# Shaping a minibinder against a bacterial DUF2513 protein

The target is a bacterial protein containing a DUF2513 domain. Its binding site is built around exposed strands and their neighbouring loops, with a helix at one side.

Target sequence: MKVDKEYLKQLLEAFESAERPTTNIRELEAKGFHYDDDKFVFHTDILVDKGYIESFAQSARGVGYTMMGNGQRGWSVVPIRLTAFGHDFIESLNEPNVWAEIQANFKESSLDTISSVAKDLAKGYAKQKVKALLEAAGS

The starting minibinder, 64 residues long: SVELFEQGVFEWIANGNDYRVRLPEGDEPVELEKLSPSPPDPELEEAVRREAERIWREYRRRRQ

The predicted pose of the binder on its target:
């Protein structure tokens, strides 16, 4: 299964929209992210592996998934959250024009490359905004 | 909630069934409450107890 970067961004936004410091797979289900979907399992595994999200039950795979001793899938409904790295990443993707630039020029790049580029682009736009604010204050 | 999880209380989903798991202190058995109306499935319930106990004991061990 290939990484779907648009899905991954939408999933990070679902974590970001949590009203409390943690969320869980039932709350994500209510936002349209079905815990039993292989796409969900695949992408949450990647977000955990990259350190963008974490589960309070760290011995459970991803966000609470496990293969039980009877060969059936099980899900523990445990607290999960964005890490500081996860917050930084989604915030950089939400900066004006960062996501558009990534889709235009980096859509085939690795997730590591996209994360680095998103950070650099967000910094560049922030510097432009600071410059504009200082010029306005000088007038 | 985080408070319930820290007390060893959380939910579990398997094969279309919902359970509440409670892990008593010490070596007492995992308590499993079926929340969904489907018929009991003893083999599934044993698998859930075993996995929930493993996950919780590992979490508690790392926090001590």
């Amino acid at each position: 299964m290939k990484v779907d970067k648009e899905y991954l961004k939408q999933l990070l936004e679902a974590f970001e929209s949590a009203e409390r410091p943690t969320t869980n797979i039932r709350e994500l289900e209510a936002k349209g992210f079905h815990y039993d979907d292989d796409k969900f399992v695949f992408h949450t595994d990647i977000l955990v592996d990259k350190g963008y999200i974490e589960s309070f039950a760290q011995s459970a795979r991803g966000v609470g998934y496990t293969m039980m001793g009877n060969g059936q899938r099980g899900w523990s409904v445990v607290p999960i959250r964005l890490t500081a790295f996860g917050h930084d990443f989604i915030e950089s993707l939400n900066e004006p024009n960062v996501w558009a630039e990534i889709q235009a020029n980096f859509k085939e790049s690795s997730l590591d490359t996209i994360s680095s580029v998103a950070k650099d682009l967000a910094k560049g736009y922030a510097k432009q905004k600071v410059k504009a604010l200082l010029e306005a204050a000088g007038s | 909630s985080v408070e319930l999880f820290e007390q060893g209380v959380f939910e579990w989903i398997a094969n279309g069934n919902d359970y509440r798991v409670r892990l008593p202190e010490g070596d007492e058995p995992v308590e499993l409450e079926k929340l969904s109306p489907s018929p009991p499935d003893p083999e599934l319930e044993e698998a859930v107890r075993r996995e929930a106990e493993r996950i919780w004991r590992e979490y508690r061990r790392r926090r001590q």

The binder's first strand pairs with a target strand, with backbone hydrogen bonds from binder E11 to target V77 and from binder I13 to target W75. The binder's first helix rests near target F56 and P79, and its second helix runs from target M68 toward Q58. All structures here are modelled, and every binding outcome is a prediction drawn from them, not a measurement. Each design makes one replacement in the template, meaning the best binder so far.

## The first helix and the paired strand

Adding E3->D to the binder should make binding about the same. Binder E3, in the first helix, has no steady contact with the target, and the shorter aspartate only grazes target A57 and Q58. Elsewhere some contacts form and others lapse, with no clear net effect. The template keeps E3.

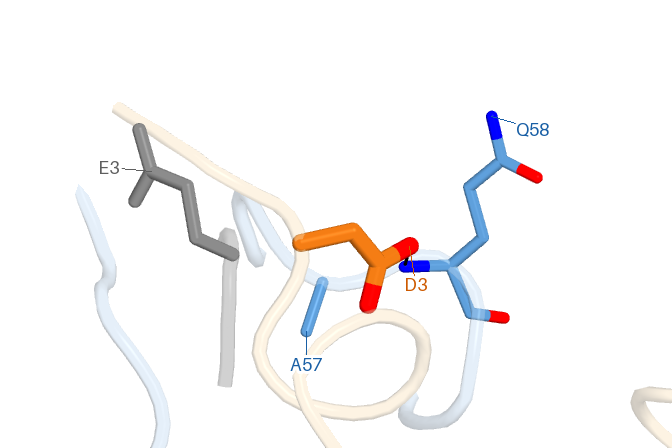
E3->D near target A57 and Q58, with the old binder laid onto the new pose, the old side chain gray, the new one orange and target residues blue. These views use one predicted model apiece and draw its polar contacts as dashes; the discussion ignores those that don't recur across predictions.

In silico, W12->F should raise affinity for the target. In the first strand, phenylalanine lies against the same target residues as tryptophan: T66, M68, G74, W75 and S76. Binder E51 gains a hydrogen bond to target T66, while binder N15 and V48 lose their packing. The smaller ring may sit more comfortably on this surface, where glycine leaves the backbone exposed. This design becomes the template.

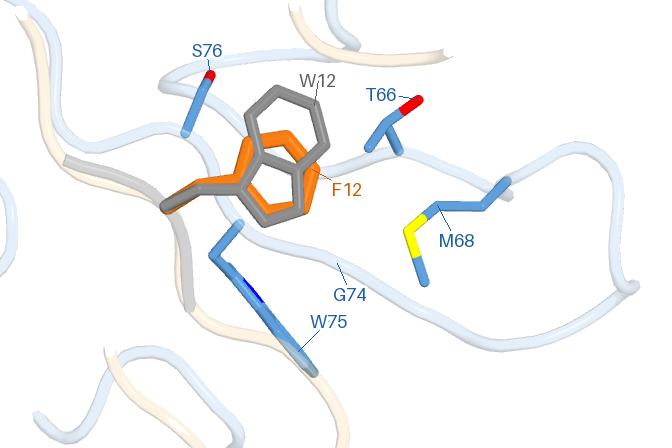
W12->F against target T66, M68, G74, W75 and S76.

With the template as the baseline, F10->L lowers predicted affinity. Binder F10, also in the first strand, covers target S76 and V78, whereas leucine reaches only S76. Leucine is still hydrophobic, but it seems to lack the reach or flat shape needed to meet the valine. F10 stays.

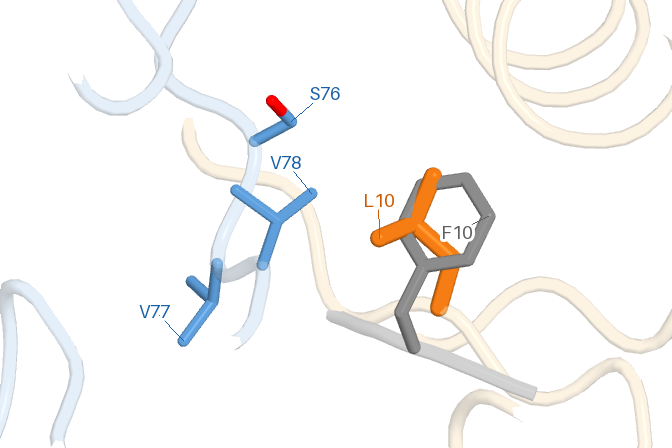
F10->L beside target S76, V77 and V78.

If the binder undergoes E11->P, its complex with the target is expected to form less readily. Proline retains packing and a backbone hydrogen bond with target V77, but gives up the glutamate's salt bridge to target R26. It also has no amide hydrogen and generally suits strands poorly, so either charge or backbone geometry could be responsible. E11 is retained.

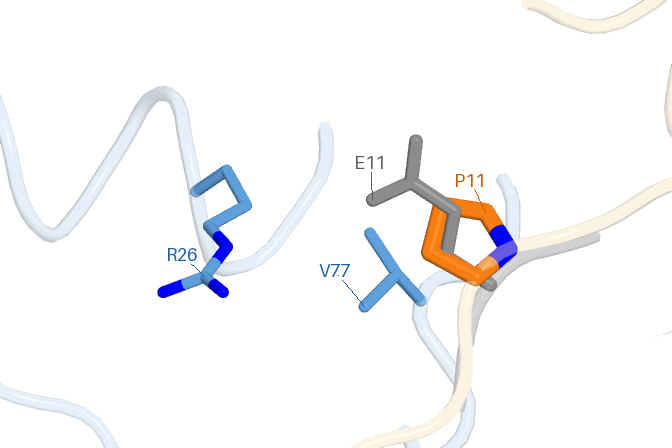
E11->P with target R26 and V77.

When introduced into this binder, F10->Y is predicted to impair binding. Like leucine, tyrosine keeps the contact with target S76 and loses the one with V78. An aromatic ring alone is therefore not enough, and the added hydroxyl may shift the ring away from the nonpolar valine. The template is unchanged.

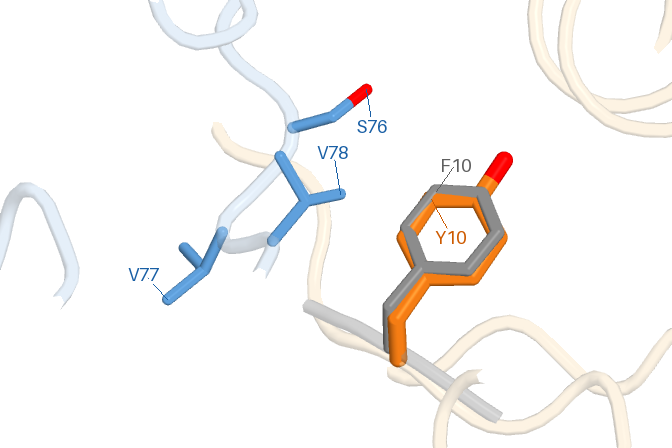
F10->Y beside target S76, V77 and V78.

## The helices flanking the strand

The replacement L44->K should make binding weaker. Binder L44, in the second helix, only skims target M68, N70 and Q72. Lysine settles against Q72, and binder V48 regains target M68, but binder A47 loses target M68 and N70, and binder R62 loses its hydrogen bond to target Q58. The new contacts may come at the expense of how the whole helix sits. L44 stays.

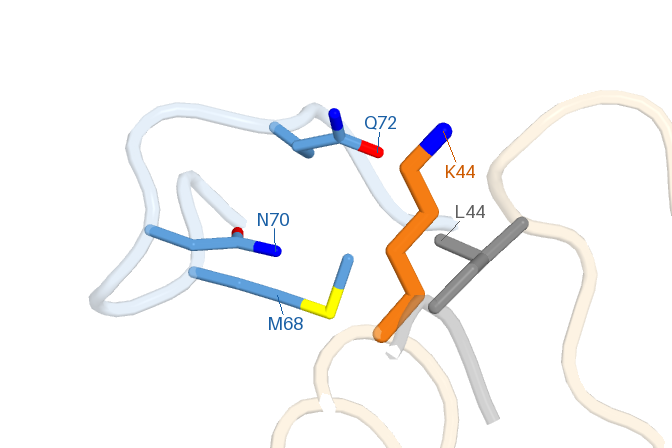
L44->K near target M68, N70 and Q72.

In silico, F5->M should lower affinity for the target. From the first helix, binder F5 spans a hydrophobic patch made of target F56, V78 and P79. Methionine holds only V78, while binder V2 loses target T22 and binder F10 loses target V78. A flexible chain probably fills this patch less well than a rigid ring, and the template keeps F5.

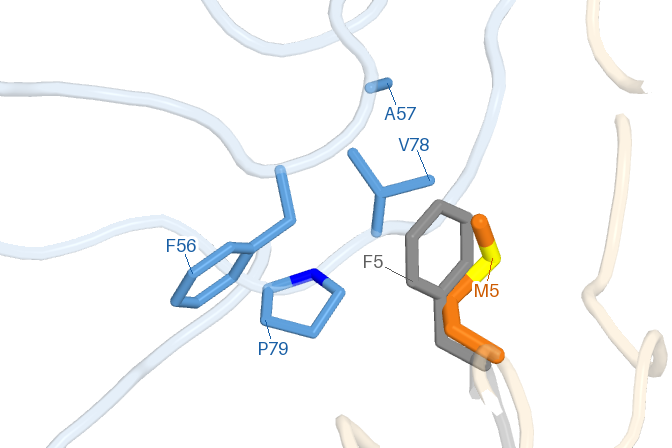
F5->M among target F56, A57, V78 and P79.

Relative to the template, E51->K raises predicted affinity. Both side chains extend from the second helix to lie against target T66 and M68. Glutamate hydrogen-bonds to T66, whereas lysine bonds to the backbone of target M67, whose carbonyl is a natural partner for an amino group. That bond may outweigh the packing lost between binder F12 and target T66, and between binder A47 and target M68 and N70. The template now carries F12 and K51.

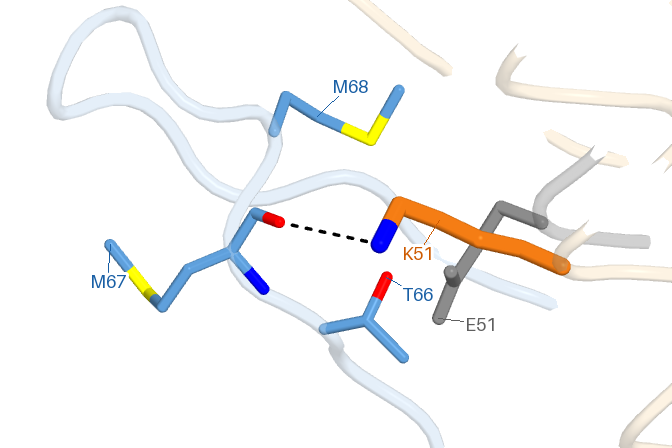
E51->K with target T66, M67 and M68.

If the binder undergoes F5->I, the complex is expected to form far less readily. Isoleucine still touches target F56, V78 and P79. Some contacts appear elsewhere, while binder F10 loses target V78 and binder R62 loses its bond to target Q58. These shifts do not readily explain so large a drop. Isoleucine branches close to the backbone and may fit the helix and the patch less well than a flat ring. F5 remains.

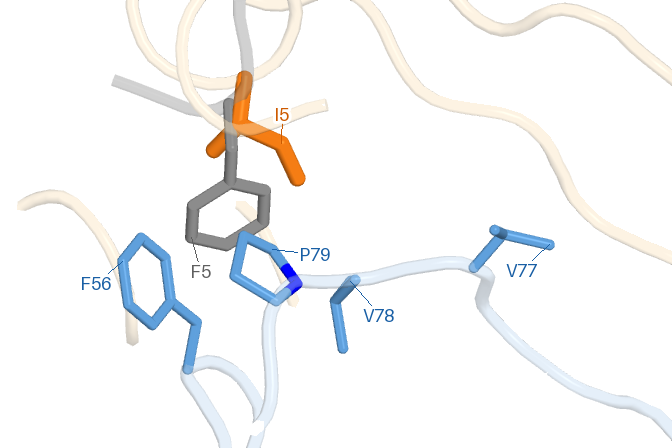
F5->I among target F56, V77, V78 and P79.

## The hydrophobic centre

When introduced into the current template, F12->W is predicted to impair binding severely. Tryptophan recovers the contact with target T66 and keeps M68, G74, W75 and S76. Binder F5, N15 and A47 gain contacts too, although binder I55 loses target A57. Touching more residues need not mean fitting better: phenylalanine is preferred with either glutamate or lysine at binder position 51, and it stays.

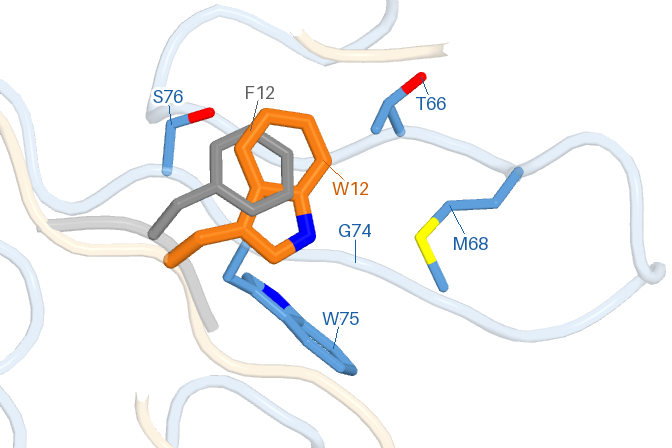
F12->W against target T66, M68, G74, W75 and S76.

Adding F5->L to the binder should make binding much weaker. Leucine keeps target F56 but lets go of V78 and P79, and binder V2 again loses target T22. Methionine, isoleucine and leucine all fall short here, which suggests that the patch needs the broad shape of phenylalanine as well as its hydrophobicity. The template keeps F5.

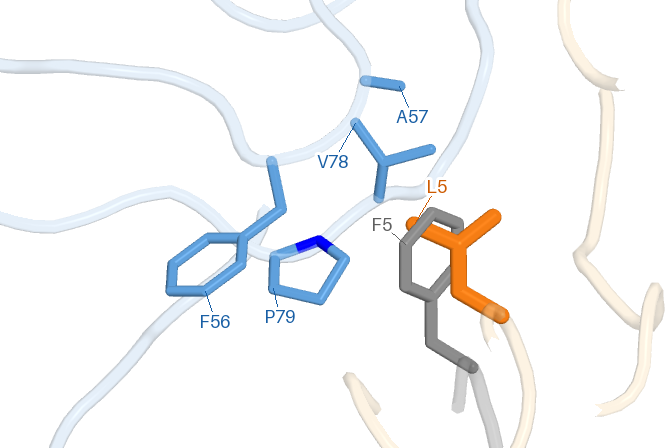
F5->L among target F56, A57, V78 and P79.

In silico, I13->W should lower affinity sharply. Tryptophan preserves this strand residue's backbone bond to target W75 and its packing against target R26, Y35 and V77, and it also reaches target I25. Binder N15 gains a hydrogen bond to target Q72, while the salt bridge from binder D18 to target R26 disappears. The bulky ring may crowd the area around R26, though this design cannot show whether the lost bridge matters. I13 stays.

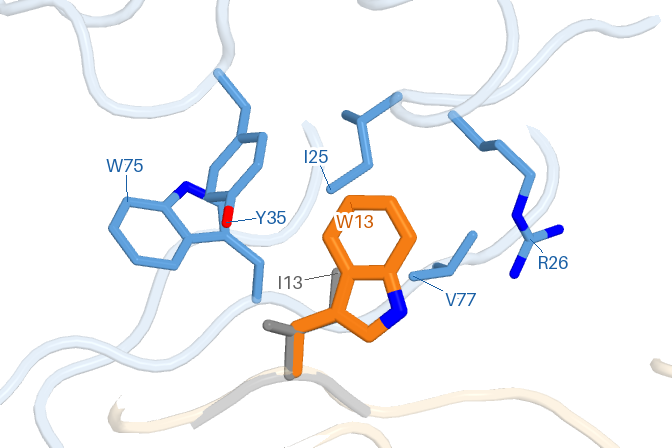
I13->W with target I25, R26, Y35, W75 and V77.

## The polar rim and the strand it borders

With the template as the baseline, N15->W lowers predicted affinity. Binder N15 sits in the loop after the first strand and only brushes target N70 and Q72. Tryptophan lies against both, adds target M68 and hydrogen-bonds to N70. These contacts do not explain the decline, though the loop may need a backbone shape that asparagine adopts more easily. N15 is retained.

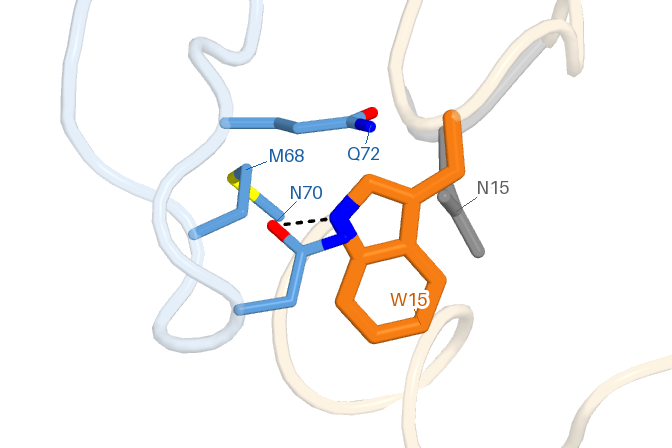
N15->W near target M68, N70 and Q72.

If the binder undergoes R62->K, the complex should form about as readily. Near the end of the second helix, arginine both hydrogen-bonds to target Q58 and rests against it. Lysine keeps just the bond, so either donor seems adequate and the extra packing appears to matter little. The template keeps R62.

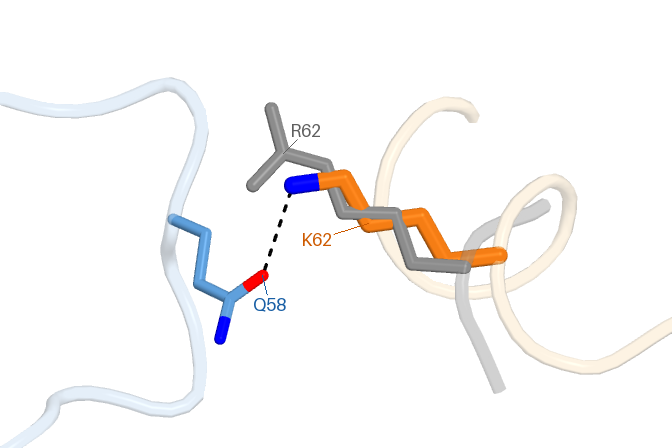
R62->K beside target Q58.

When introduced into this binder, D18->E has no clear effect on predicted binding. From the second strand, either acidic side chain forms a salt bridge with target R26. The extra length seems to be easily accommodated, and D18 stays.

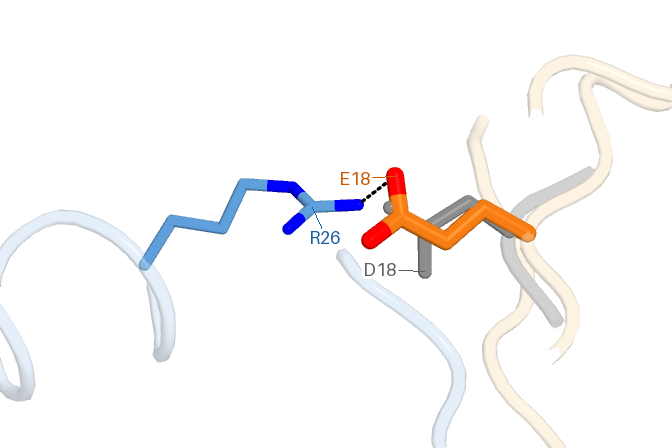
D18->E beside target R26.

The replacement D18->S should likewise leave binding about the same. Serine gives up the salt bridge and hardly reaches target R26. The bridge thus appears to contribute little, perhaps because water solvates the separated charges nearly as well. Its loss alone is therefore unlikely to explain the result for I13->W. The template is unchanged.

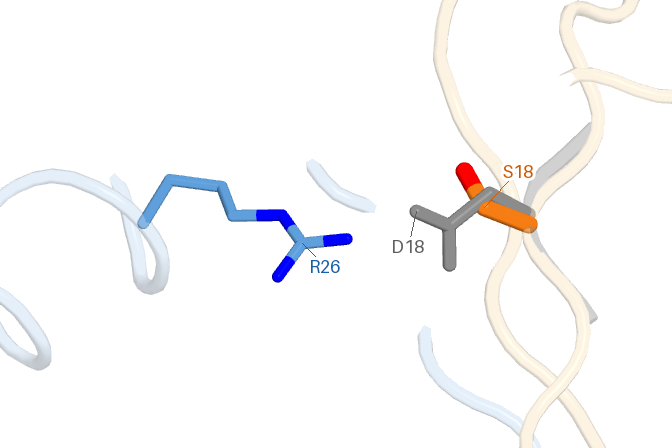
D18->S beside target R26.

In silico, F12->L should lower affinity greatly. Binder F12 covers target M68, G74, W75 and S76, but with leucine the binder cannot be placed reliably on the target, so there are no new contacts to interpret. Together with the tryptophan designs, this suggests that the surface suits a flat ring of moderate size. F12 stays.

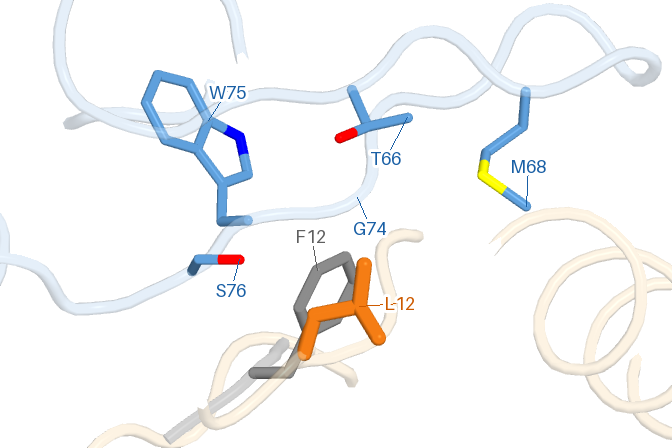
F12->L with target T66, M68, G74, W75 and S76.

## The interface as a whole

The best design carries W12->F/E51->K and is predicted to bind far better than the starting binder, with a confidently modelled interface.

Its sequence: SVELFEQGVFEFIANGNDYRVRLPEGDEPVELEKLSPSPPDPELEEAVRRKAERIWREYRRRRQ

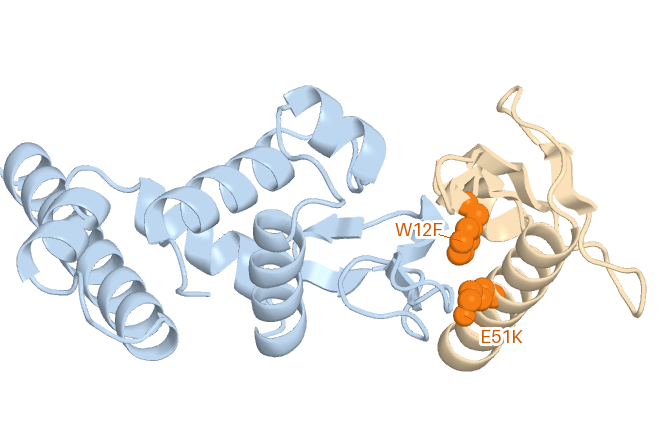
The whole final complex, with the target pale blue, the binder pale orange and the side chains changed by W12->F/E51->K as orange spheres.

The predictions favor a binder that pairs a strand with target W75 and V77 and surrounds that pairing with closely fitted hydrophobic side chains. Phenylalanine is the preferred residue among those tried at binder position 5, over target F56, V78 and P79; at position 10, over target S76 and V78; and at position 12, over target M68 and G74 through S76. Along the same strand, binder position 11 does better with glutamate than proline, and position 13 does far better with isoleucine than tryptophan.

On the second helix, the predictions favor lysine at binder position 51, where it can reach the backbone of target M67. Parts of the rim are more forgiving: binder position 18 accepts aspartate, glutamate or serine, and position 62 accepts arginine or lysine. The predictions argue against aliphatic substitutes for the binder's phenylalanines, tyrosine at position 10, proline at 11, lysine at 44, and tryptophan at 12, 13 or 15, even where the larger side chain touches more of the target.